# Reading a minibinder's interface with a STAS domain protein

The target, a STAS domain-containing protein from Solirubrobacterales: MKQPPAVTILTGELDLHASRTLGQRLSEEVGAGVTASDVILDLSAVSFIDSSALGVIVQADQRLGRQGRGLALVAPEGTAAADLVKITHVDRSLRVAATREEAQARLAETTTATATAATATAAANGDTAAPPPTPS

The starting binder, a 67-residue minibinder: SPERRRARRVVREVRRGIRREPLSPEKRRAALELLDEIAREAPAELIIRLGPRLVGLIIAVVDAQLN

The two are predicted to dock like this:
């Protein structure tokens, strides 16, 4: 079975200062390399995300993606994070789920499809080979 | 309503802020389109609370979408 995602719980306002700390933590996670797990950022206790924090998260998602690792955000309904995702449509660019369980399932779908289709028949698209992340 | 009026003023200020940013025509168009979506869909209270911070937020989202 796939290694469970590493969960990082974030709280409060993700302002410029918090963005620097988050950036350092995510750089360490990228540095763990291609054998390390996927990443979940739990935003359930976050009250605001500024542009600096969003930029850090997007960069981490891209860097992890180059290693074959995924990033998912947890933004439960009724939270400030979910409201921000909804109005800005950030879920068109990033994997956003309402629960950790959903985030884990969506990350596992990506890995399972890749592993199944890796070699001789890889020309045929698996589910994860074609679809980009979509808002929802 | 007074809140909706304040939110419209914030949207005008944010639009002006986006137009002042050194953006490509494609990014500027996408940012202004996203602002229009926010203006239609978001609660007035949220627009007022975010205020000028919407400029940077919108640009960051557009950068993520176009890259």
């Amino acid at each position: 079975m796939k290694q469970p995602p590493a969960v990082t719980i974030l709280t409060g306002e993700l302002d410029l200062h918090a963005s620097r700390t988050l950036g350092q933590r995510l750089s360490e996670e990228v540095g763990a390399g291609v054998t390390a797990s996927d990443v979940i950022l739990d935003l359930s206790a976050v009250s605001f995300i500024d542009s600096s924090a969003l930029g850090v998260i997007v960069q981490a998602d891209q860097r992890l993606g180059r290693q074959g690792r995924g990033l998912a955000l947890v933004a439960p309904e009724g939270t400030a994070a979910a409201d921000l995702v909804k109005i800005t449509h950030v879920d068109r660019s990033l994997r956003v789920a309402a629960t950790r369980e959903e985030a884990q399932a969506r990350l596992a779908e990506t890995t399972t499809a890749t592993a199944t289709a890796a070699t001789a028949t890889a020309a045929a698209n698996g589910d994860t080979a074609a679809p980009p992340p979509t808002p929802s | 309503s007074p809140e909706r009026r304040r939110a419209r003023r914030v949207v005008r200020e944010v639009r002006r802020g986006i137009r002042r940013e050194p953006l490509s025509p494609e990014k500027r168009r996408a940012a202004l389109e996203l602002l229009d979506e926010i203006a239609r869909e978001a609660p007035a209270e949220l627009i007022i609370r975010l205020g000028p911070r919407l400029v940077g937020l919108i640009i960051a989202v557009v950068d993520a979408q176009l890259n």

The site is a largely helical surface flanked by loops that carry the target's F48 and H89. The binder's helix 2 meets target residues I87, T88, H89 and R92, its helix 3 meets F48, L84 and I87, and its helix 4 lies across F48, S51, L54, V58 and T88.

All structures and effects on binding described here come from computation, not from laboratory measurement. Each step makes one substitution in the incumbent, the best binder so far, and is judged against it.

## Step 1: A42R

The binder's A42 sits in a loop and rests against the target's I87. Gain, loss or no change from A42R?

Prediction: A large loss. The variant has no reliable binding pose. A long, charged side chain is probably hard to accommodate where a methyl group meets a hydrophobic neighbour.

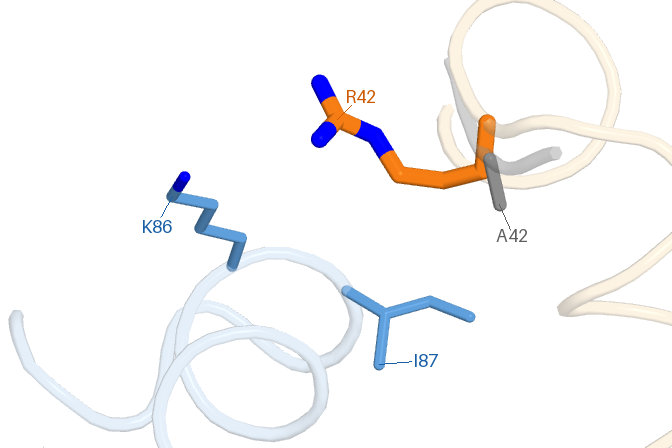
A42R near the target's K86 and I87, with the old side chain in gray, the new one in orange and target residues in blue. Throughout, dashed lines are the polar contacts of just the one model drawn; the text counts only contacts that most of the models share.

## Step 2: A60M

On helix 4, the binder's A60 lies against the target's S51 and L54. Does A60M leave affinity intact?

Prediction: No, affinity drops. No convincing placement on the target emerges. Methionine is hydrophobic, but it may be too long for this space.

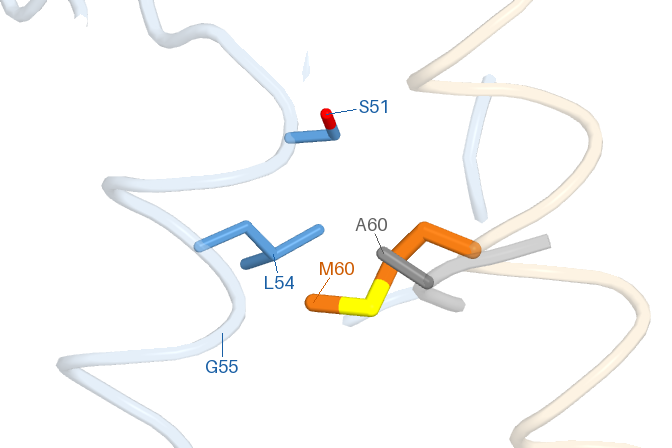
A60M with the target's S51, L54 and G55.

## Step 3: Q65T

The binder's Q65, late in helix 4, only grazes the target's T88, H89, R92 and S93. Does binding get worse or better with Q65T?

Prediction: Worse, most likely. The pose becomes uncertain, which such faint contacts do little to explain. Threonine's shorter reach or its poorer fit in a helix could contribute.

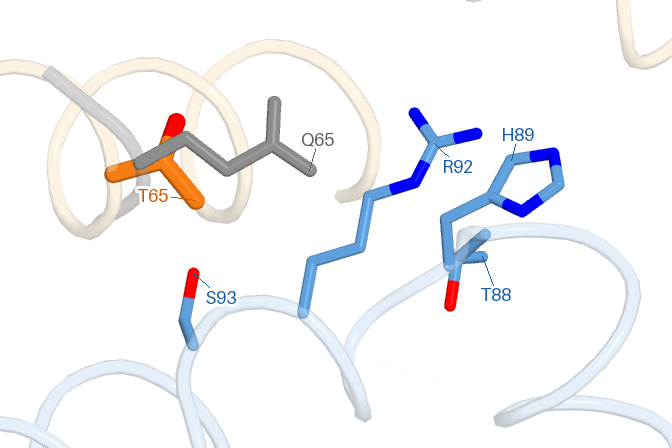
The Q65T variant laid onto the earlier design's pose, with the target's T88, H89, R92 and S93.

## Step 4: L46Y

The binder's L46, in helix 3, packs against the target's I87. Suppose L46Y is introduced. What happens to binding?

Prediction: Probably little change at all. Tyrosine keeps the contact with I87 and adds none, so its ring seems tolerated but unrewarded. The starting binder remains the incumbent.

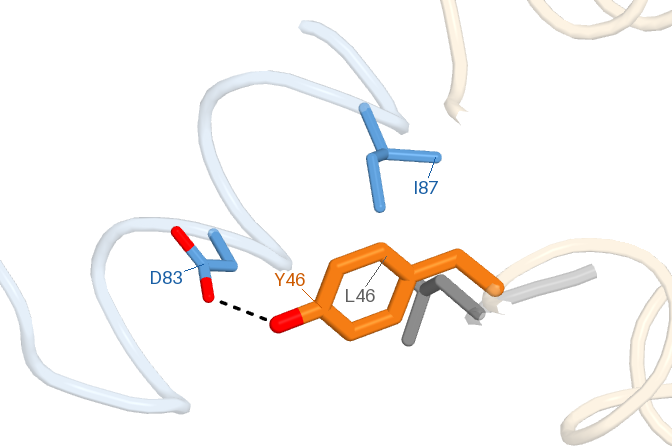
L46Y with the target's D83 and I87.

## Step 5: V61I

The binder's V61, in helix 4, presses on the target's T88. What is the binding outcome of V61I?

Prediction: A reduction. The complex can no longer be modelled with confidence. Isoleucine adds only one carbon, which suggests that valine already fills the available room.

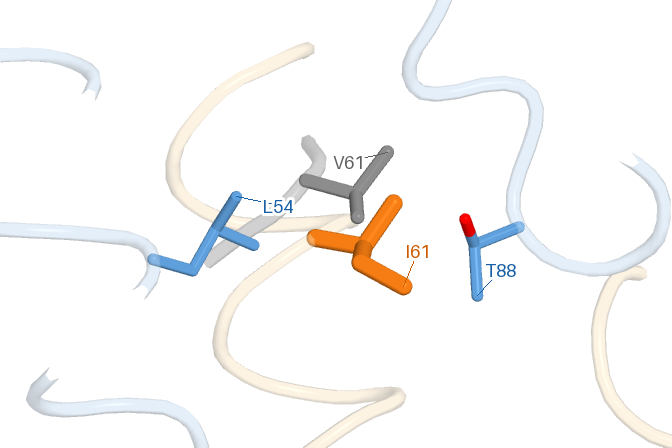
V61I with the target's L54 and T88.

## Step 6: R53I

The binder's R53, in helix 4, leans on the target's F48. Gain, loss or no change from R53I?

Prediction: No change to speak of. Isoleucine touches the target's F48 and D50. The binder's R49 gains a salt bridge to target D83, and its L50 and L57 gain packing, while the contacts from binder L46 to target I87 and binder L50 to target F48 disappear. These shifts may simply cancel, and R53 stays.

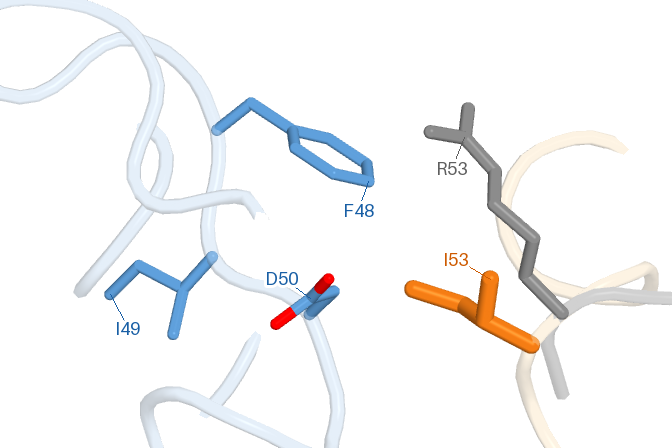
R53I with the target's F48, I49 and D50.

## Step 7: L50V

In helix 3, the binder's L50 contacts the target's F48 and L84. Does L50V leave affinity intact?

Prediction: Yes, affinity is about intact. Valine keeps L84 but loses F48. Meanwhile the binder's R49 pairs with target D83 and its L34 reaches target H89, perhaps making up the difference. The incumbent keeps its leucine.

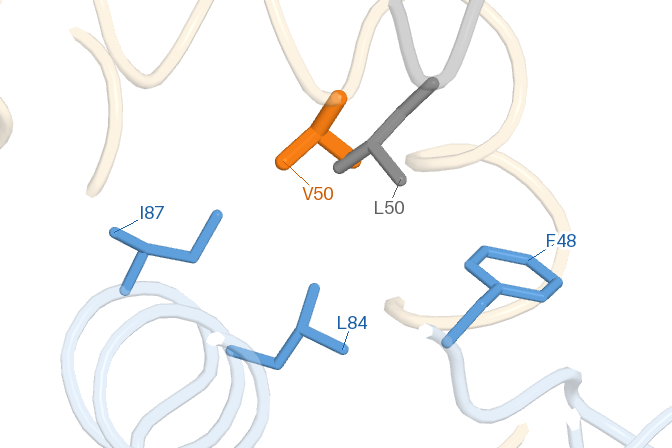
L50V with the target's F48, L84 and I87.

## Step 8: E37P

From helix 2, the binder's E37 forms a hydrogen bond with the target's H89 and a salt bridge with its R92. Is binding worse or better with E37P?

Prediction: Worse, most likely. No dependable pose is found. Proline removes the carboxylate that serves both partners and also tends to disrupt helices, and either effect could be responsible.

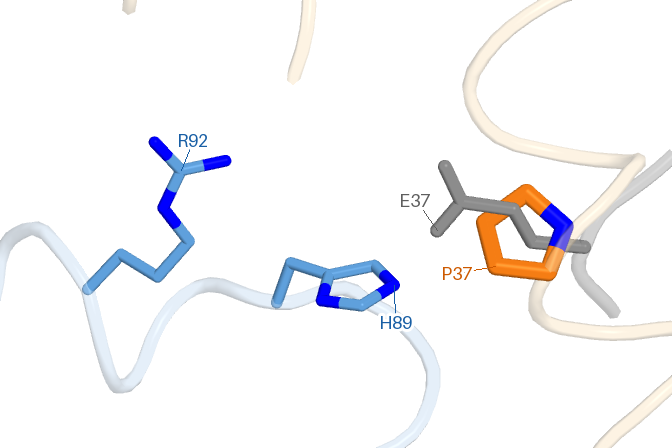
E37P with the target's H89 and R92.

## Step 9: A64Y

The binder's A64, near the end of helix 4, touches the target's V58. Suppose A64Y is introduced. How does binding respond?

Prediction: It likely improves. Tyrosine packs against the target's V58, Q62, V90, S93 and L94, and hydrogen bonds to its D61 and the backbone of its S93. The binder's Q65 also gains a hydrogen bond to the backbone of target H89.

Alanine apparently leaves a pocket unfilled, one whose mix of hydrophobic and polar groups suits a ring tipped with a hydroxyl. The A64Y variant becomes the incumbent.

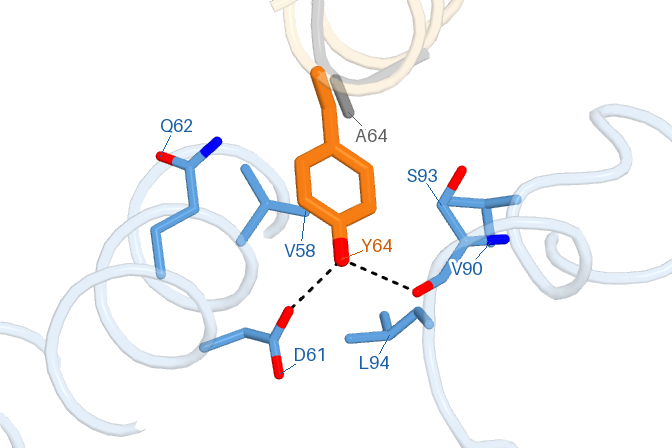
A64Y with the target's V58, D61, Q62, V90, S93 and L94.

## Step 10: V61I

With Y64 in place, the binder's V61 contacts the target's V90 as well as T88. What is the outcome of V61I in this setting?

Prediction: A reduction in binding. Isoleucine keeps both contacts, but the interface shifts. The binder's L50 and R53 leave target F48, its R49 moves onto that ring, its R53 pairs with target D50, and its L57 meets target L54. The extra bulk may nudge helix 4 out of its preferred position.

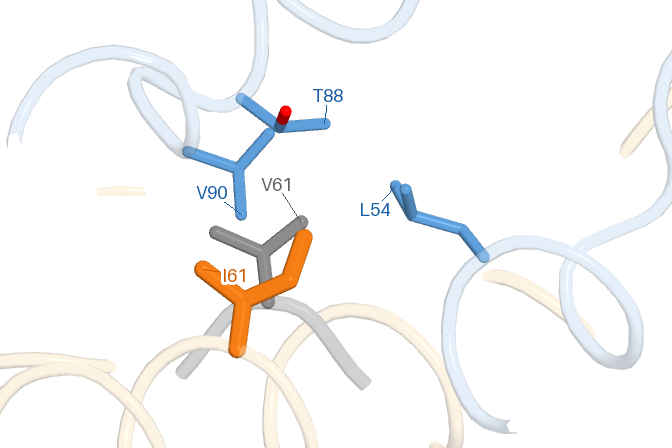
V61I with the target's L54, T88 and V90.

## Step 11: G56W

The binder's G56, in helix 4, just brushes the target's S51. Gain, loss or no change from G56W?

Prediction: A loss. For all its size, tryptophan still only skims S51. The binder's L50 and R53 lose target F48 and its V61 loses target T88. New contacts, including a salt bridge from binder R53 to target D50, apparently fail to compensate.

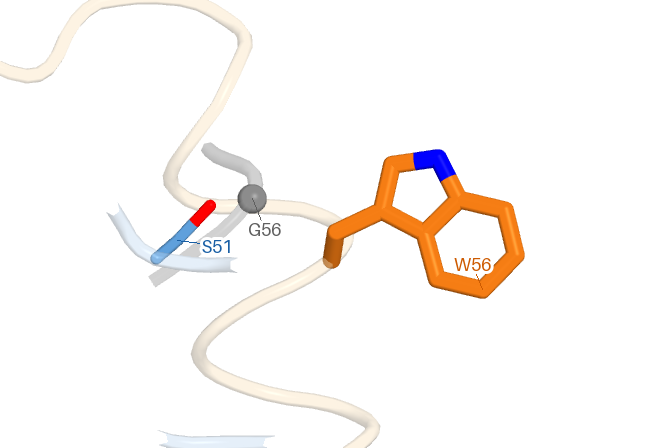
G56W with the target's S51.

## Step 12: Q65L

In the incumbent, the binder's Q65 hydrogen bonds to the backbone of the target's H89. Does Q65L preserve affinity?

Prediction: No, affinity drops. Leucine packs against H89, but its side chain cannot hydrogen bond, and the contacts around target F48 rearrange as in step 10. Since threonine also fares worse here, glutamine's combination of length and polarity may be what counts.

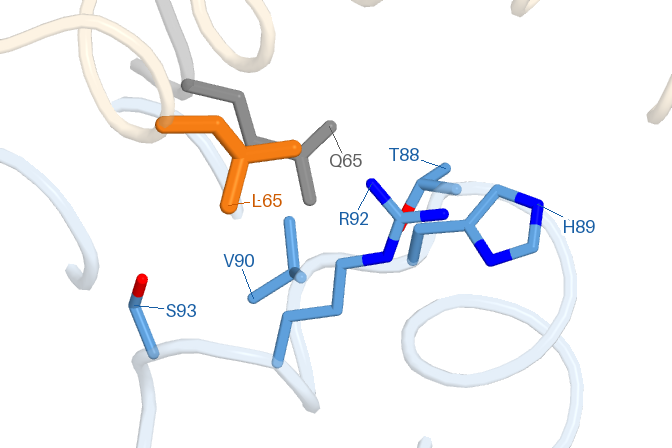
Q65L with the target's T88, H89, V90, R92 and S93.

## Step 13: R49L

The binder's R49, in helix 3, has no lasting contact with the target in the incumbent. Does binding get worse or better with R49L?

Prediction: Worse, most likely. Leucine finds no steady partner either, so the contacts do not explain the result. Arginine does reach target D83 in steps 6 and 7, and losing that option might matter.

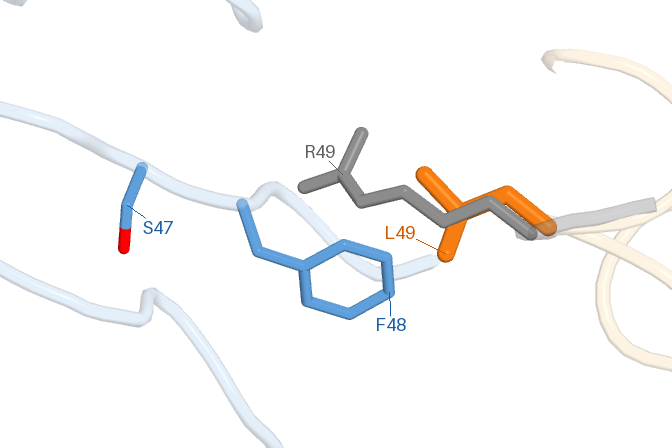
R49L with the target's S47 and F48.

## Step 14: V61F

The binder's V61 still sits against the target's T88 and V90. Suppose V61F is introduced. What happens to binding?

Prediction: It probably weakens sharply. The model cannot settle on a trustworthy pose. Together with the isoleucine results, this points to a tight space in which the penalty grows with side chain size.

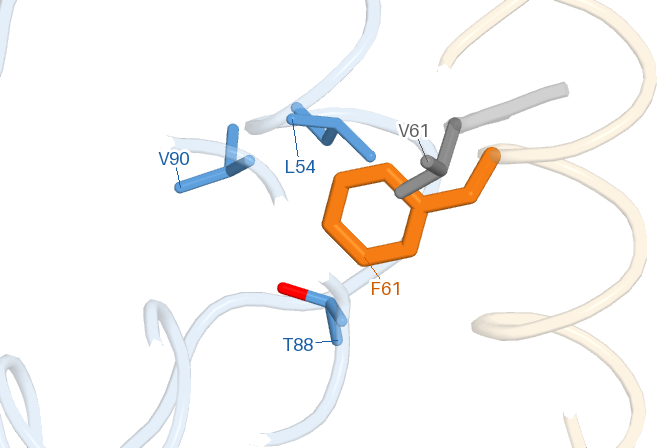
V61F with the target's L54, T88 and V90.

## Step 15: G56A

The binder's G56 lies at the fringe of the target's S51. What is the binding outcome of G56A?

Prediction: A reduction. Alanine makes no steady contact. The binder's R49 replaces its R53 on target F48, and its L57 picks up target L54. With both a small and a large replacement losing ground, glycine may be needed for the local shape of the binder, though the contacts cannot establish that.

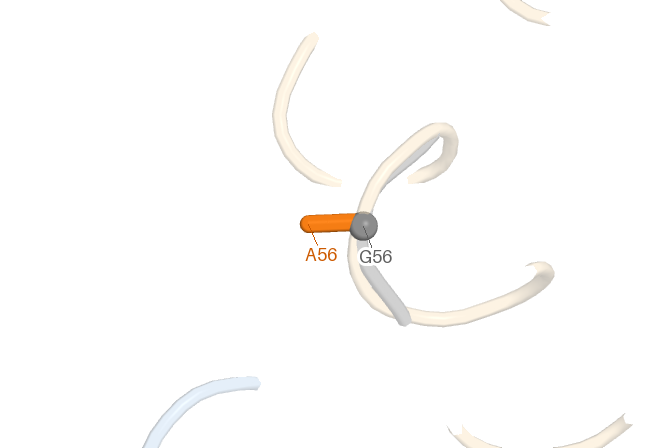
G56A, with the old binder laid onto the new pose and no target residue close enough to be drawn.

## Step 16: A60V

In the incumbent, the binder's A60 touches only the target's S51. Gain, loss or no change from A60V?

Prediction: A large gain. Valine packs against the target's S51, L54 and G55, and the binder's L57 also reaches target L54. Because the target's G55 has no side chain, it plausibly leaves a shallow hollow that compact valine fills and the longer methionine overruns. A60V joins A64Y in the incumbent.

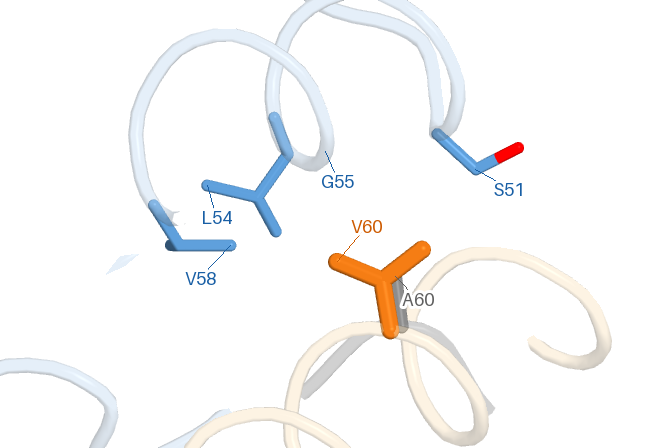
A60V with the target's S51, L54, G55 and V58.

## Step 17: L50F

The binder's L50, in helix 3, now rests on the target's I87. Does L50F leave affinity intact?

Prediction: No, affinity actually increases. Phenylalanine spreads over the target's D83, L84 and I87. The binder's P43 and L46 gain contact with target K86, and its R53 hydrogen bonds to the backbone of target I49, although binder E41 loses its hydrogen bond to target H89.

Valine was neutral here in an earlier background, so the gain probably reflects the ring covering surface that smaller side chains miss. L50F is carried forward.

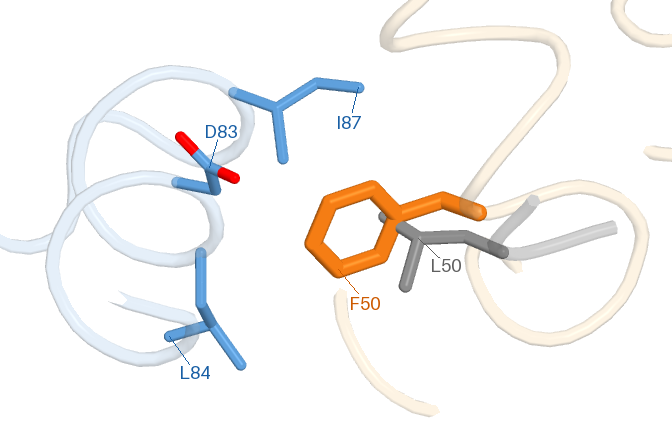
L50F with the target's D83, L84 and I87.

## Step 18: V60Y

The binder's V60 nestles against the target's S51, L54 and G55. Is binding worse or better with V60Y?

Prediction: Much worse, most likely. Tyrosine touches the same residues, but the binder's E37 loses its salt bridge to target R92, and its P43 and L46 leave target K86. Other contacts appear, including a salt bridge from binder R53 to target E13. The ring is probably too big for the hollow and tilts the binder, so valine stays.

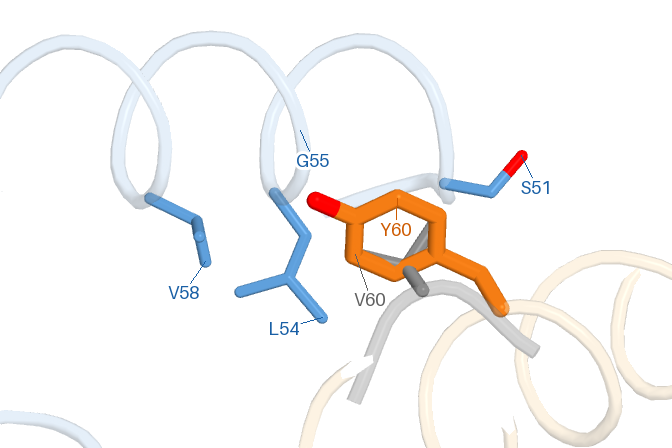
V60Y with the target's S51, L54, G55 and V58.

## What this target wants from a binder

The best design carries L50F, A60V and A64Y. It has a confidently modelled interface and is predicted to bind far better than the starting binder.

Its sequence: SPERRRARRVVREVRRGIRREPLSPEKRRAALELLDEIAREAPAELIIRFGPRLVGLIIVVVDYQLN

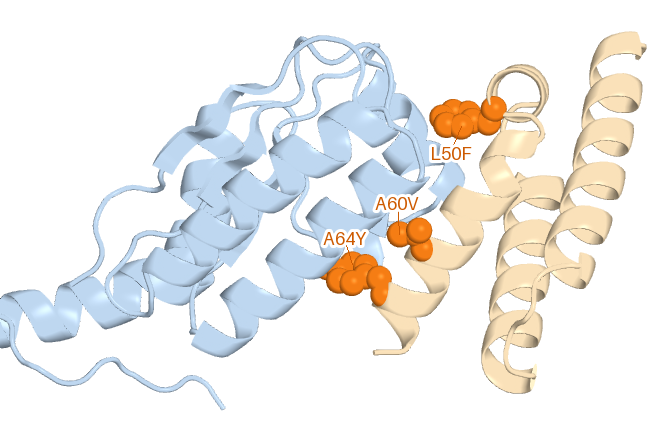
The whole final complex, with the target in pale blue, the binder in pale orange and the side chains that differ from the start as orange spheres.

The predictions favor side chains matched to the depth of the surface they face. On the binder's helix 4, position 64 suits a tyrosine that packs among the target's V58, V90 and L94 and hydrogen bonds to its D61. Binder positions 60 and 61 suit compact valines, the first against target S51, L54 and G55 and the second against target T88 and V90. On helix 3, position 50 does best with a phenylalanine across target D83, L84 and I87, while positions 46 and 53 each tolerate the replacement tried.

Around this core, the predictions favor keeping the binder's polar partners: E37 for target R92, Q65 for the backbone of target H89, and R49, which pairs with target D83 in the final design. They argue against methionine or tyrosine at binder position 60, residues larger than valine at 61, arginine at 42, proline at 37, and replacing the glycine at 56.